# Mutating a nanobody against a DUF7768 domain-containing protein

The target, a bacterial DUF7768 domain-containing protein: MSVWHRGGAAGFIPAARKENKLAYICSPYRGNAYKRIRNIAYARHITRVALELGYTPIATHLYLPQILNDDIPAQRRRGLKAGKDILNTCGTIIIGAKYGISEGMASEIEAATGKDTIIII

The starting nanobody: QVQLQESGGGLVQAGGSLTLSCAVSGLTFSLNLMGWFRQAPGKEREFVAAITTIISFTYYTDSVKGRFTISRDNAKNTVFLQMNSLKPEDTAVYYCAAETGTIFRFKNPSSNFDYWGQGTQVTVSS

Co-folded model of the target and the binder:
């Protein structure tokens, strides 16, 4: 099933394709070298859990830092904006809270007001 | 075994404040989420607020944001609800709830919780 189907009763759509739910993965990224490794592994774990729960996860911090240098302020701002644009298309935010709520996560959670919310600890 | 006991309810004038508390007793492994619900006469029980116990992440229903604050005692399984700027519409029986799981869904918040208290009455007069 794909995200291009709007919700509602599409009785002709196979059940397996009916509810492709986009979910934004909100978890920490920044830190020293050890924290980045831990945070990437955690983001992959939350993404896997989201798949098991039946969501289509989007974890921008697993790919945007490969393209943009987060240590350059203008590039960080561009990456955060791109993440929020993707968040705005998602019906659900999934928050990986095991290691706390970073400044970037808090901004995303505020932008997600009104969305379905799942918290994983 | 596990028991949740609310306290702090009562009668208060509109604009006033109350603090509810919920104490957990009995054997517990780990309570990862605690929260408050309320039920007015003839209405369904509705979610008010929740807090995770490890990192104190909080979540509120829209109608209480800015007026109510959920918090917990770091030393134990006790949760509080500070209710300020109370309105007659806040009149309800308030229930404490708790959960040991690690995945919480806020689309249907009551489904997260297996443990419930007996309730405490809050009445806000005009």
């Amino acid at each position: 099933m794909s995200v291009w189907h709007r919700g509602g009763a599409a009785g002709f759509i196979p059940a397996a394709r009916k509810e492709n739910k986009l979910a934004y993965i909100c978890s920490p990224y920044r830190g020293n070298a050890y924290k980045r490794i831990r945070n990437i592994a955690y983001a992959r774990h939350i993404t896997r859990v989201a798949l098991e729960l039946g969501y289509t996860p989007i974890a921008t911090h697993l790919y945007l830092p490969q393209i943009l240098n987060d240590d350059i302020p203008a590039q960080r701002r561009r990456g955060l904006k791109a993440g929020k644009d993707i968040l705005n298309t998602c019906g659900t935010i999934i928050i990986g809270a095991k290691y706390g709520i970073s400044e970037g996560m808090a901004s995303e959670i505020e932008a997600a007001t009104g969305k379905d919310t799942i918290i994983i600890i | 075994q596990v028991q949740l006991q609310e306290s702090g309810g009562g009668l208060v004038q509109a604009g006033g404040s109350l603090t509810l508390s919920c104490a957990v007793s009995g054997l517990t492994f780990s309570l990862n989420l605690m929260g408050w619900f309320r039920q007015a006469p003839g209405k369904e029980r509705e979610f008010v607020a929740a807090i995770t116990t490890i990192i104190s992440f909080t979540y509120y229903t829209d109608s209480v944001k800015g007026r109510f604050t959920i918090s917990r005692d770091n030393a134990k399984n006790t949760v509080f609800l500070q209710m300020n700027s109370l309105k007659p519409e806040d009149t309800a029986v308030y229930y404490c709830a708790a959960e040991t799981g690690t995945i919480f869904r806020f689309k249907n918040p009551s489904s997260n919780f297996d443990y419930w208290g007996q309730g405490t009455q809050v009445t806000v007069s005009s």

The site centred on an isoleucine-rich target strand, Asp116 to Ile120, and the adjoining Ile121. The nanobody's CDR3 ran alongside, with Thr102, Phe104 and Phe106 making backbone hydrogen bonds to target Ile121, Ile119 and Thr117, while CDR2 reached a neighbouring loop and helix. Numbering is sequential along each chain and follows no antibody scheme.

All structures and binding changes came from a model's prediction of each interface, and none was measured. Each candidate was made from, and compared with, the best design so far, called the parent.

1. T102Q/I103L changed two CDR3 residues: Thr102, which lay against target Ile121, and Ile103, which touched target Ile120. Predicted affinity fell sharply, and the parent was kept. The candidate could not be placed reliably on the target. Losing two β-branched residues may have destabilized the extended backbone, though neither mutation was tried alone.

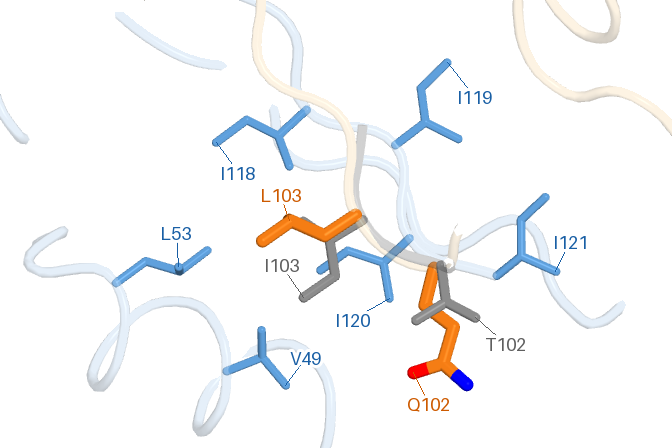
T102Q/I103L, with old side chains in gray, new ones in orange, and target Val49, Leu53 and Ile118 to Ile121 in blue. Here and below, any dashes link polar atoms that lie close in one sampled model; the discussion ignores those that don't recur across predictions.

2. E99L/F106L replaced Glu99, which had no stable target contact, and Phe106, whose ring rested on target Ile119. The candidate scored above the parent and took its place. Leu106 kept the backbone bond to target Thr117 and now packed against that residue. Binder Leu33, Tyr59 and Ile103 gained contacts with target Ile121, Ile119 and Leu53, respectively, while a few others were lost. A smaller side chain may have let the loops settle differently.

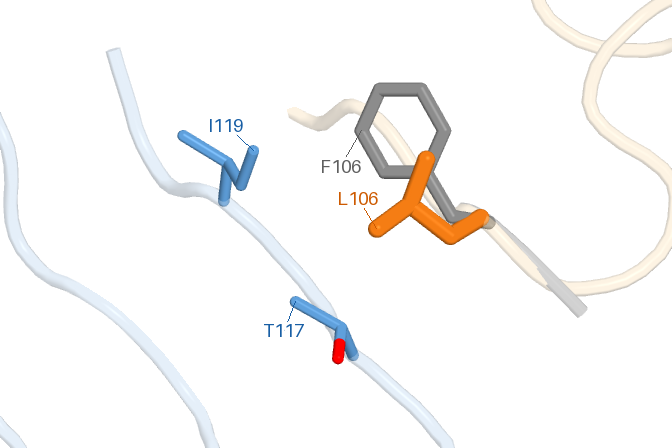
F106L beside target Thr117 and Ile119.

3. L106F restored phenylalanine where leucine touched target Thr117. Predicted affinity decreased, so Leu106 stayed. The ring reached both target Thr117 and Ile119, but binder Ile55 lost target Lys98. With Leu99 held constant, leucine was the preferred residue at 106, perhaps because extra bulk there shifted the rest of the interface.

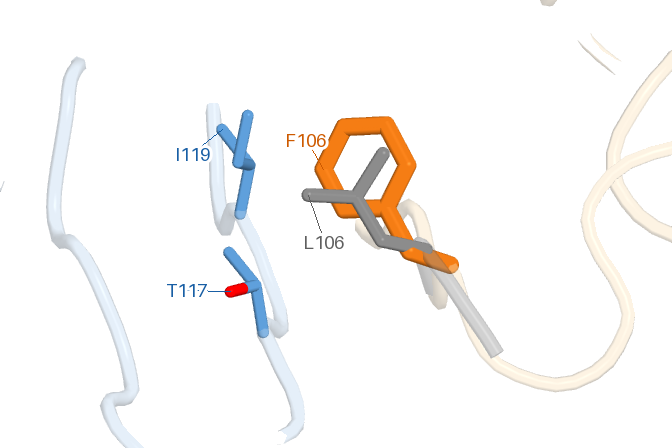
L106F beside target Thr117 and Ile119.

4. Y59F/F104V altered two aromatic residues, one in CDR2 and one in CDR3, that both touched target Ile119. This candidate was predicted to bind far worse and was dropped. No dependable binding geometry emerged. Valine may have been too short to cover the isoleucine, but the missing tyrosine hydroxyl could also have mattered.

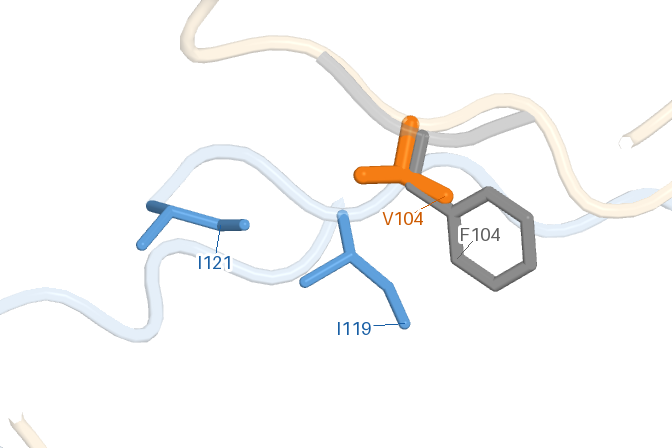
F104V with target Ile119 and Ile121.

5. N32S/R105P changed Asn32 in CDR1, which touched target Ile121, and Arg105 in CDR3, which lay on target Ile118. It scored far below the parent, which was retained. The modelled complex was too uncertain to interpret. Proline restricts the backbone and lacks an amide hydrogen, so it plausibly disrupted the paired strand, although the serine's effect was not separated.

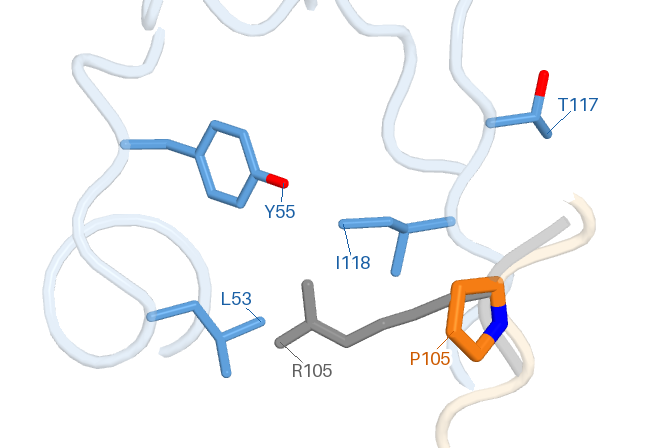
R105P laid onto the parent's pose, near target Leu53, Tyr55, Thr117 and Ile118.

6. N32R/R105N changed the same two residues, in contact with target Ile121 and Ile118. Predicted affinity rose, making this the new parent. Arg32 only grazed target Ile121, and Asn105 still met target Ile118. Binder Leu106 gained target Ile119, and a salt bridge seen in the starting design, from binder Lys107 to target Asp116, reappeared. The benefit may therefore have been indirect, and neither mutation could be credited alone.

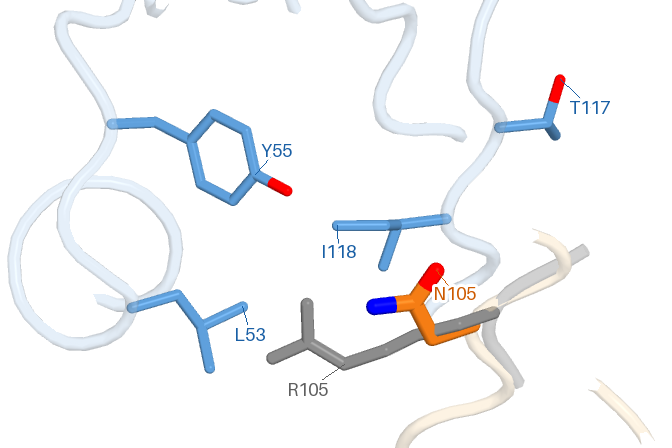
R105N near target Leu53, Tyr55, Thr117 and Ile118.

7. F57M/K107Y replaced Phe57 in CDR2, which sat among target Ala97, Ile101 and Ile119, and Lys107, the partner of target Asp116. A large decrease in predicted affinity left the parent in place. The candidate's position on the target was unresolved. Tyrosine cannot supply lysine's positive charge, and methionine lacks a broad, rigid face, so either could have contributed.

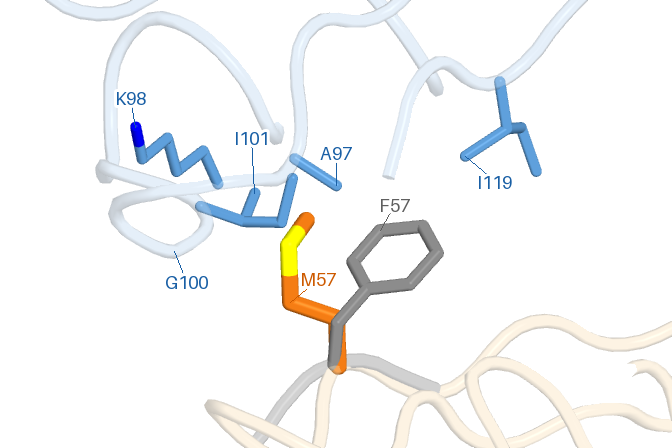
F57M laid onto the parent's pose, among target Ala97, Lys98, Gly100, Ile101 and Ile119.

8. R32G/L106E changed Arg32, in marginal contact with target Ile121, and Leu106, which covered target Thr117 and Ile119. Predicted affinity fell steeply, and neither mutation was kept. There was no trustworthy complex to inspect. Placing a carboxylate against isoleucine was probably costly, and glycine may also have loosened CDR1.

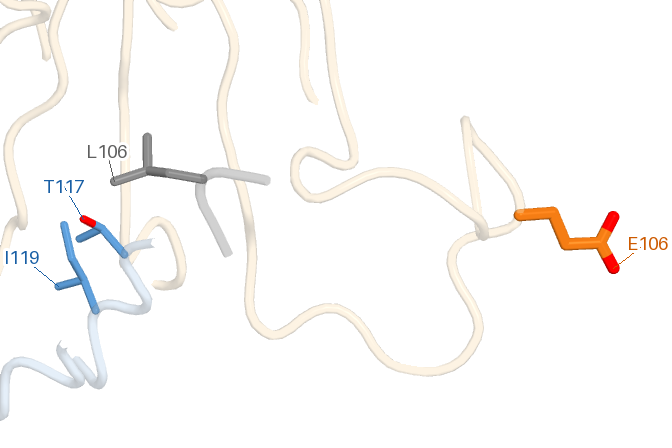
L106E laid onto the parent's pose, beside target Thr117 and Ile119.

9. L33A/K107R altered Leu33 in CDR1, which rested on target Ile121, and Lys107, which paired with target Asp116. The candidate scored far below the parent and was set aside. Arg107 preserved the salt bridge, but Ala33 hardly reached target Ile121, which binder Thr52 now contacted. Binder Ile55 and Leu106 lost target Lys98 and Ile119, respectively. Reduced hydrophobic packing was a likely cause, though arginine's different shape could have played a part.

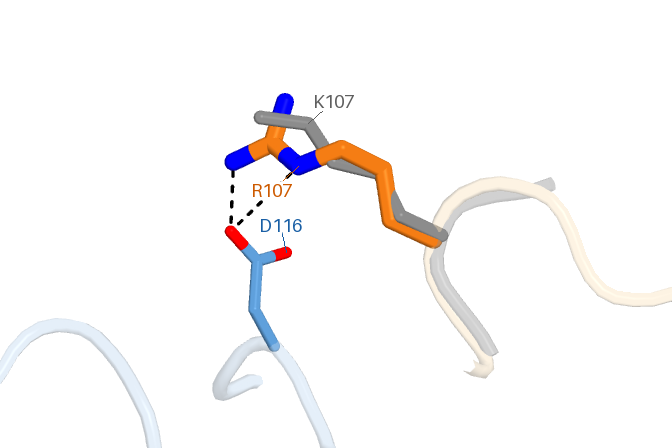
K107R with target Asp116.

10. Y59W enlarged the CDR2 residue that lay over target Thr117 and Ile119. The candidate was predicted to bind better and became the parent. Trp59 held both contacts and added target Ile95, in a strand, and Ile109, in a helix. The larger indole ring apparently spanned a hydrophobic patch that tyrosine had only partly covered.

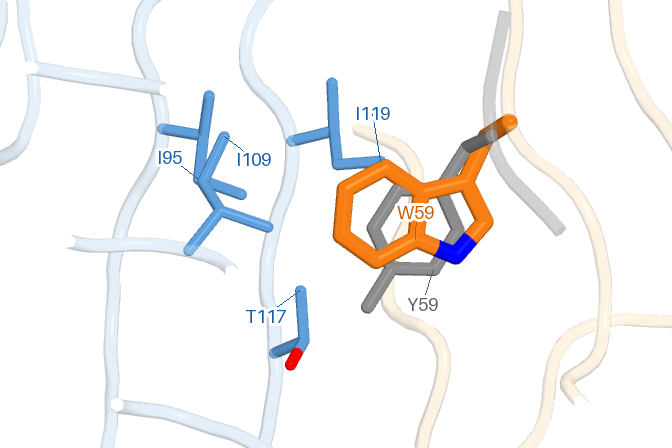
Y59W among target Ile95, Ile109, Thr117 and Ile119.

11. T52I/F104L changed Thr52 in CDR2, which brushed target Ile121, and Phe104, which met target Ile119 through both backbone and side chain. Predicted affinity decreased greatly, and the parent stood. The model found no convincing placement, leaving it open whether the bulkier residue at 52 or the missing ring at 104 was responsible.

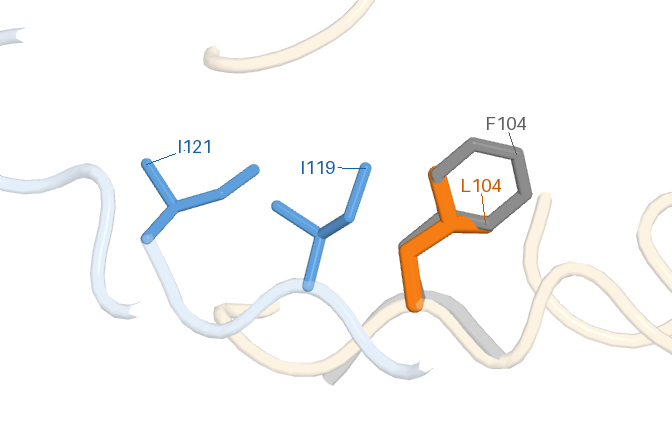
F104L with target Ile119 and Ile121.

12. F57L/L106I replaced Phe57, set against target Ala97, Ile101 and Ile119, and Leu106, set against target Thr117 and Ile119. The pair scored far below the parent and was not carried forward. No reliable contacts could be read. Both positions remained hydrophobic, which suggested that shape mattered at one or both.

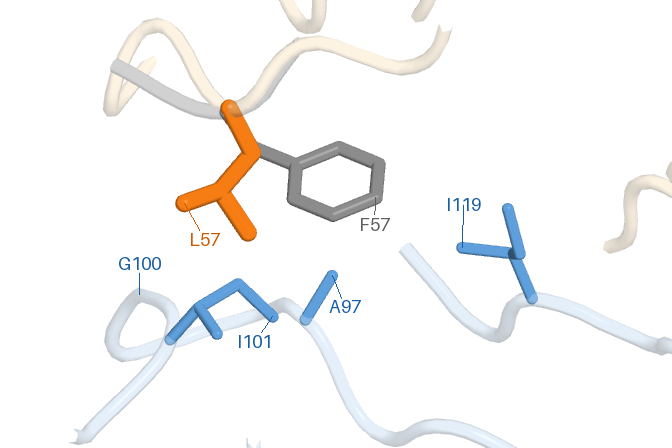
F57L laid onto the parent's pose, among target Ala97, Gly100, Ile101 and Ile119.

13. F104L alone changed the ring lying on target Ile119. Predicted affinity fell a long way, so Phe104 stayed. Leu104 kept both the backbone bond and the packing with that isoleucine, while neighbouring binder Ile103 lost target Ile120. This small change in contacts did not fully explain the result, but the ring may have helped hold CDR3 in position. The mutation could by itself have accounted for candidate 11.

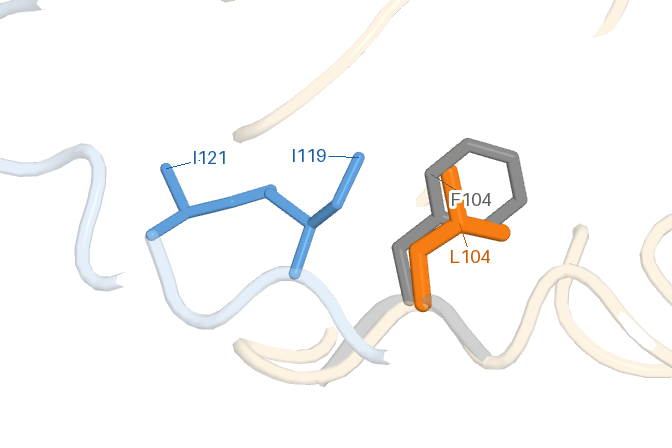
F104L beside target Ile119 and Ile121.

14. F57S put a small polar residue where phenylalanine touched target Ala97, Ile101 and Ile119. The candidate was predicted to bind much worse and was discarded. Ser57 only skimmed target Gly100 and Ile101, and binder Trp59 lost target Thr117. Binder Ile55 moved from target Lys98 to Tyr99 and Gly100, and binder Arg32 gained a hydrogen bond to the backbone of target Ile121. These additions apparently could not replace the ring's hydrophobic packing.

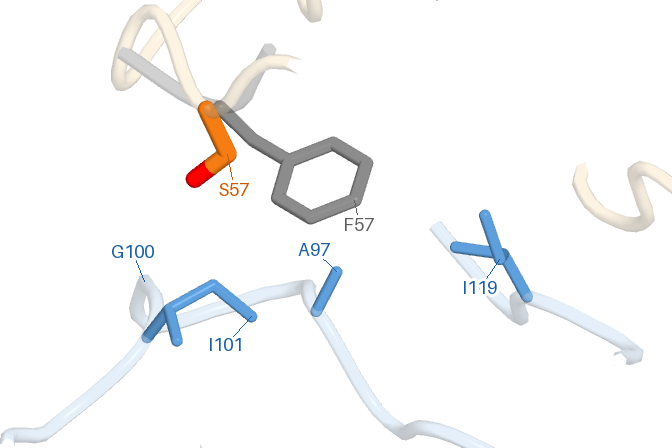
F57S among target Ala97, Gly100, Ile101 and Ile119.

15. F57L/L106Y removed a ring beside target Ala97, Ile101 and Ile119 and added one where Leu106 touched target Thr117 and Ile119. Predicted affinity decreased sharply, and the parent was unchanged. The binding arrangement was uncertain. Candidate 3 suggested that a ring at 106 was unfavorable, but the two mutations could not be separated here.

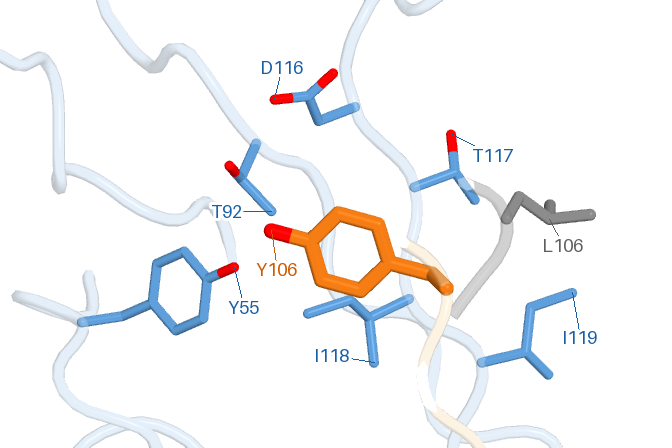
L106Y laid onto the parent's pose, near target Tyr55, Thr92 and Asp116 to Ile119.

16. F57L alone replaced the phenylalanine contacting target Ala97, Ile101 and Ile119. It scored far below the parent, and Phe57 was kept. Leu57 still touched target Ala97 and Ile101 but no longer Ile119, while binder Trp59 lost target Ile109 and Thr117. Binder Thr52 gained target Ile121. Phenylalanine seemed to bridge the target's loop and strand while supporting the tryptophan, and its loss may have been enough to explain candidates 12 and 15.

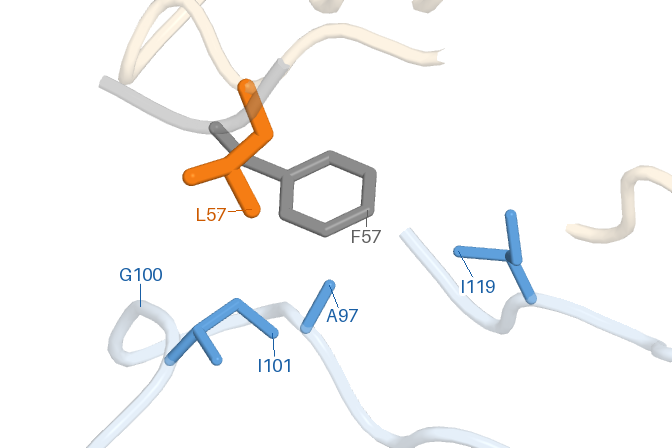
F57L among target Ala97, Gly100, Ile101 and Ile119.

The best design was candidate 10, carrying N32R/Y59W/E99L/R105N/F106L. It scored far above the starting nanobody, and its interface was predicted with moderate confidence.

Its sequence: QVQLQESGGGLVQAGGSLTLSCAVSGLTFSLRLMGWFRQAPGKEREFVAAITTIISFTWYTDSVKGRFTISRDNAKNTVFLQMNSLKPEDTAVYYCAALTGTIFNLKNPSSNFDYWGQGTQVTVSS

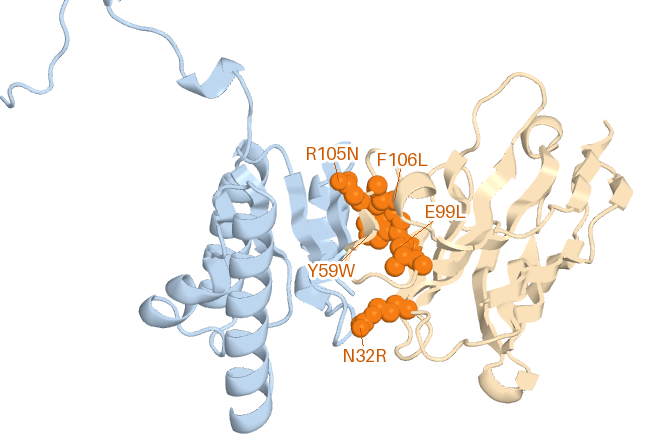
The final complex, with the target in pale blue, the nanobody in pale orange and side chains that differ from the start as orange spheres.

Against this target, the predictions favored a CDR3 that paired with the exposed strand through the backbone of binder positions 102, 104 and 106, surrounded by well-fitted hydrophobic side chains. Target Ile119 was the hub, touched by binder Phe57, Trp59, Phe104 and Leu106. Single mutations supported each choice: phenylalanine over leucine at 57 and 104, tryptophan over tyrosine at 59, and leucine over phenylalanine at 106.

Around that core, the best design placed Leu33 on target Ile121, Ile55 on target Lys98, Ile103 on target Leu53 and Ile120, Asn105 on target Ile118, and the positive Lys107 against target Asp116, though none was tested alone. The predictions argued most clearly against giving up the rings at binder positions 57 and 104. On the weaker evidence of paired mutations, they also disfavored proline within the paired strand, a negative charge at 106, a shortened side chain at 33 and replacement of Lys107.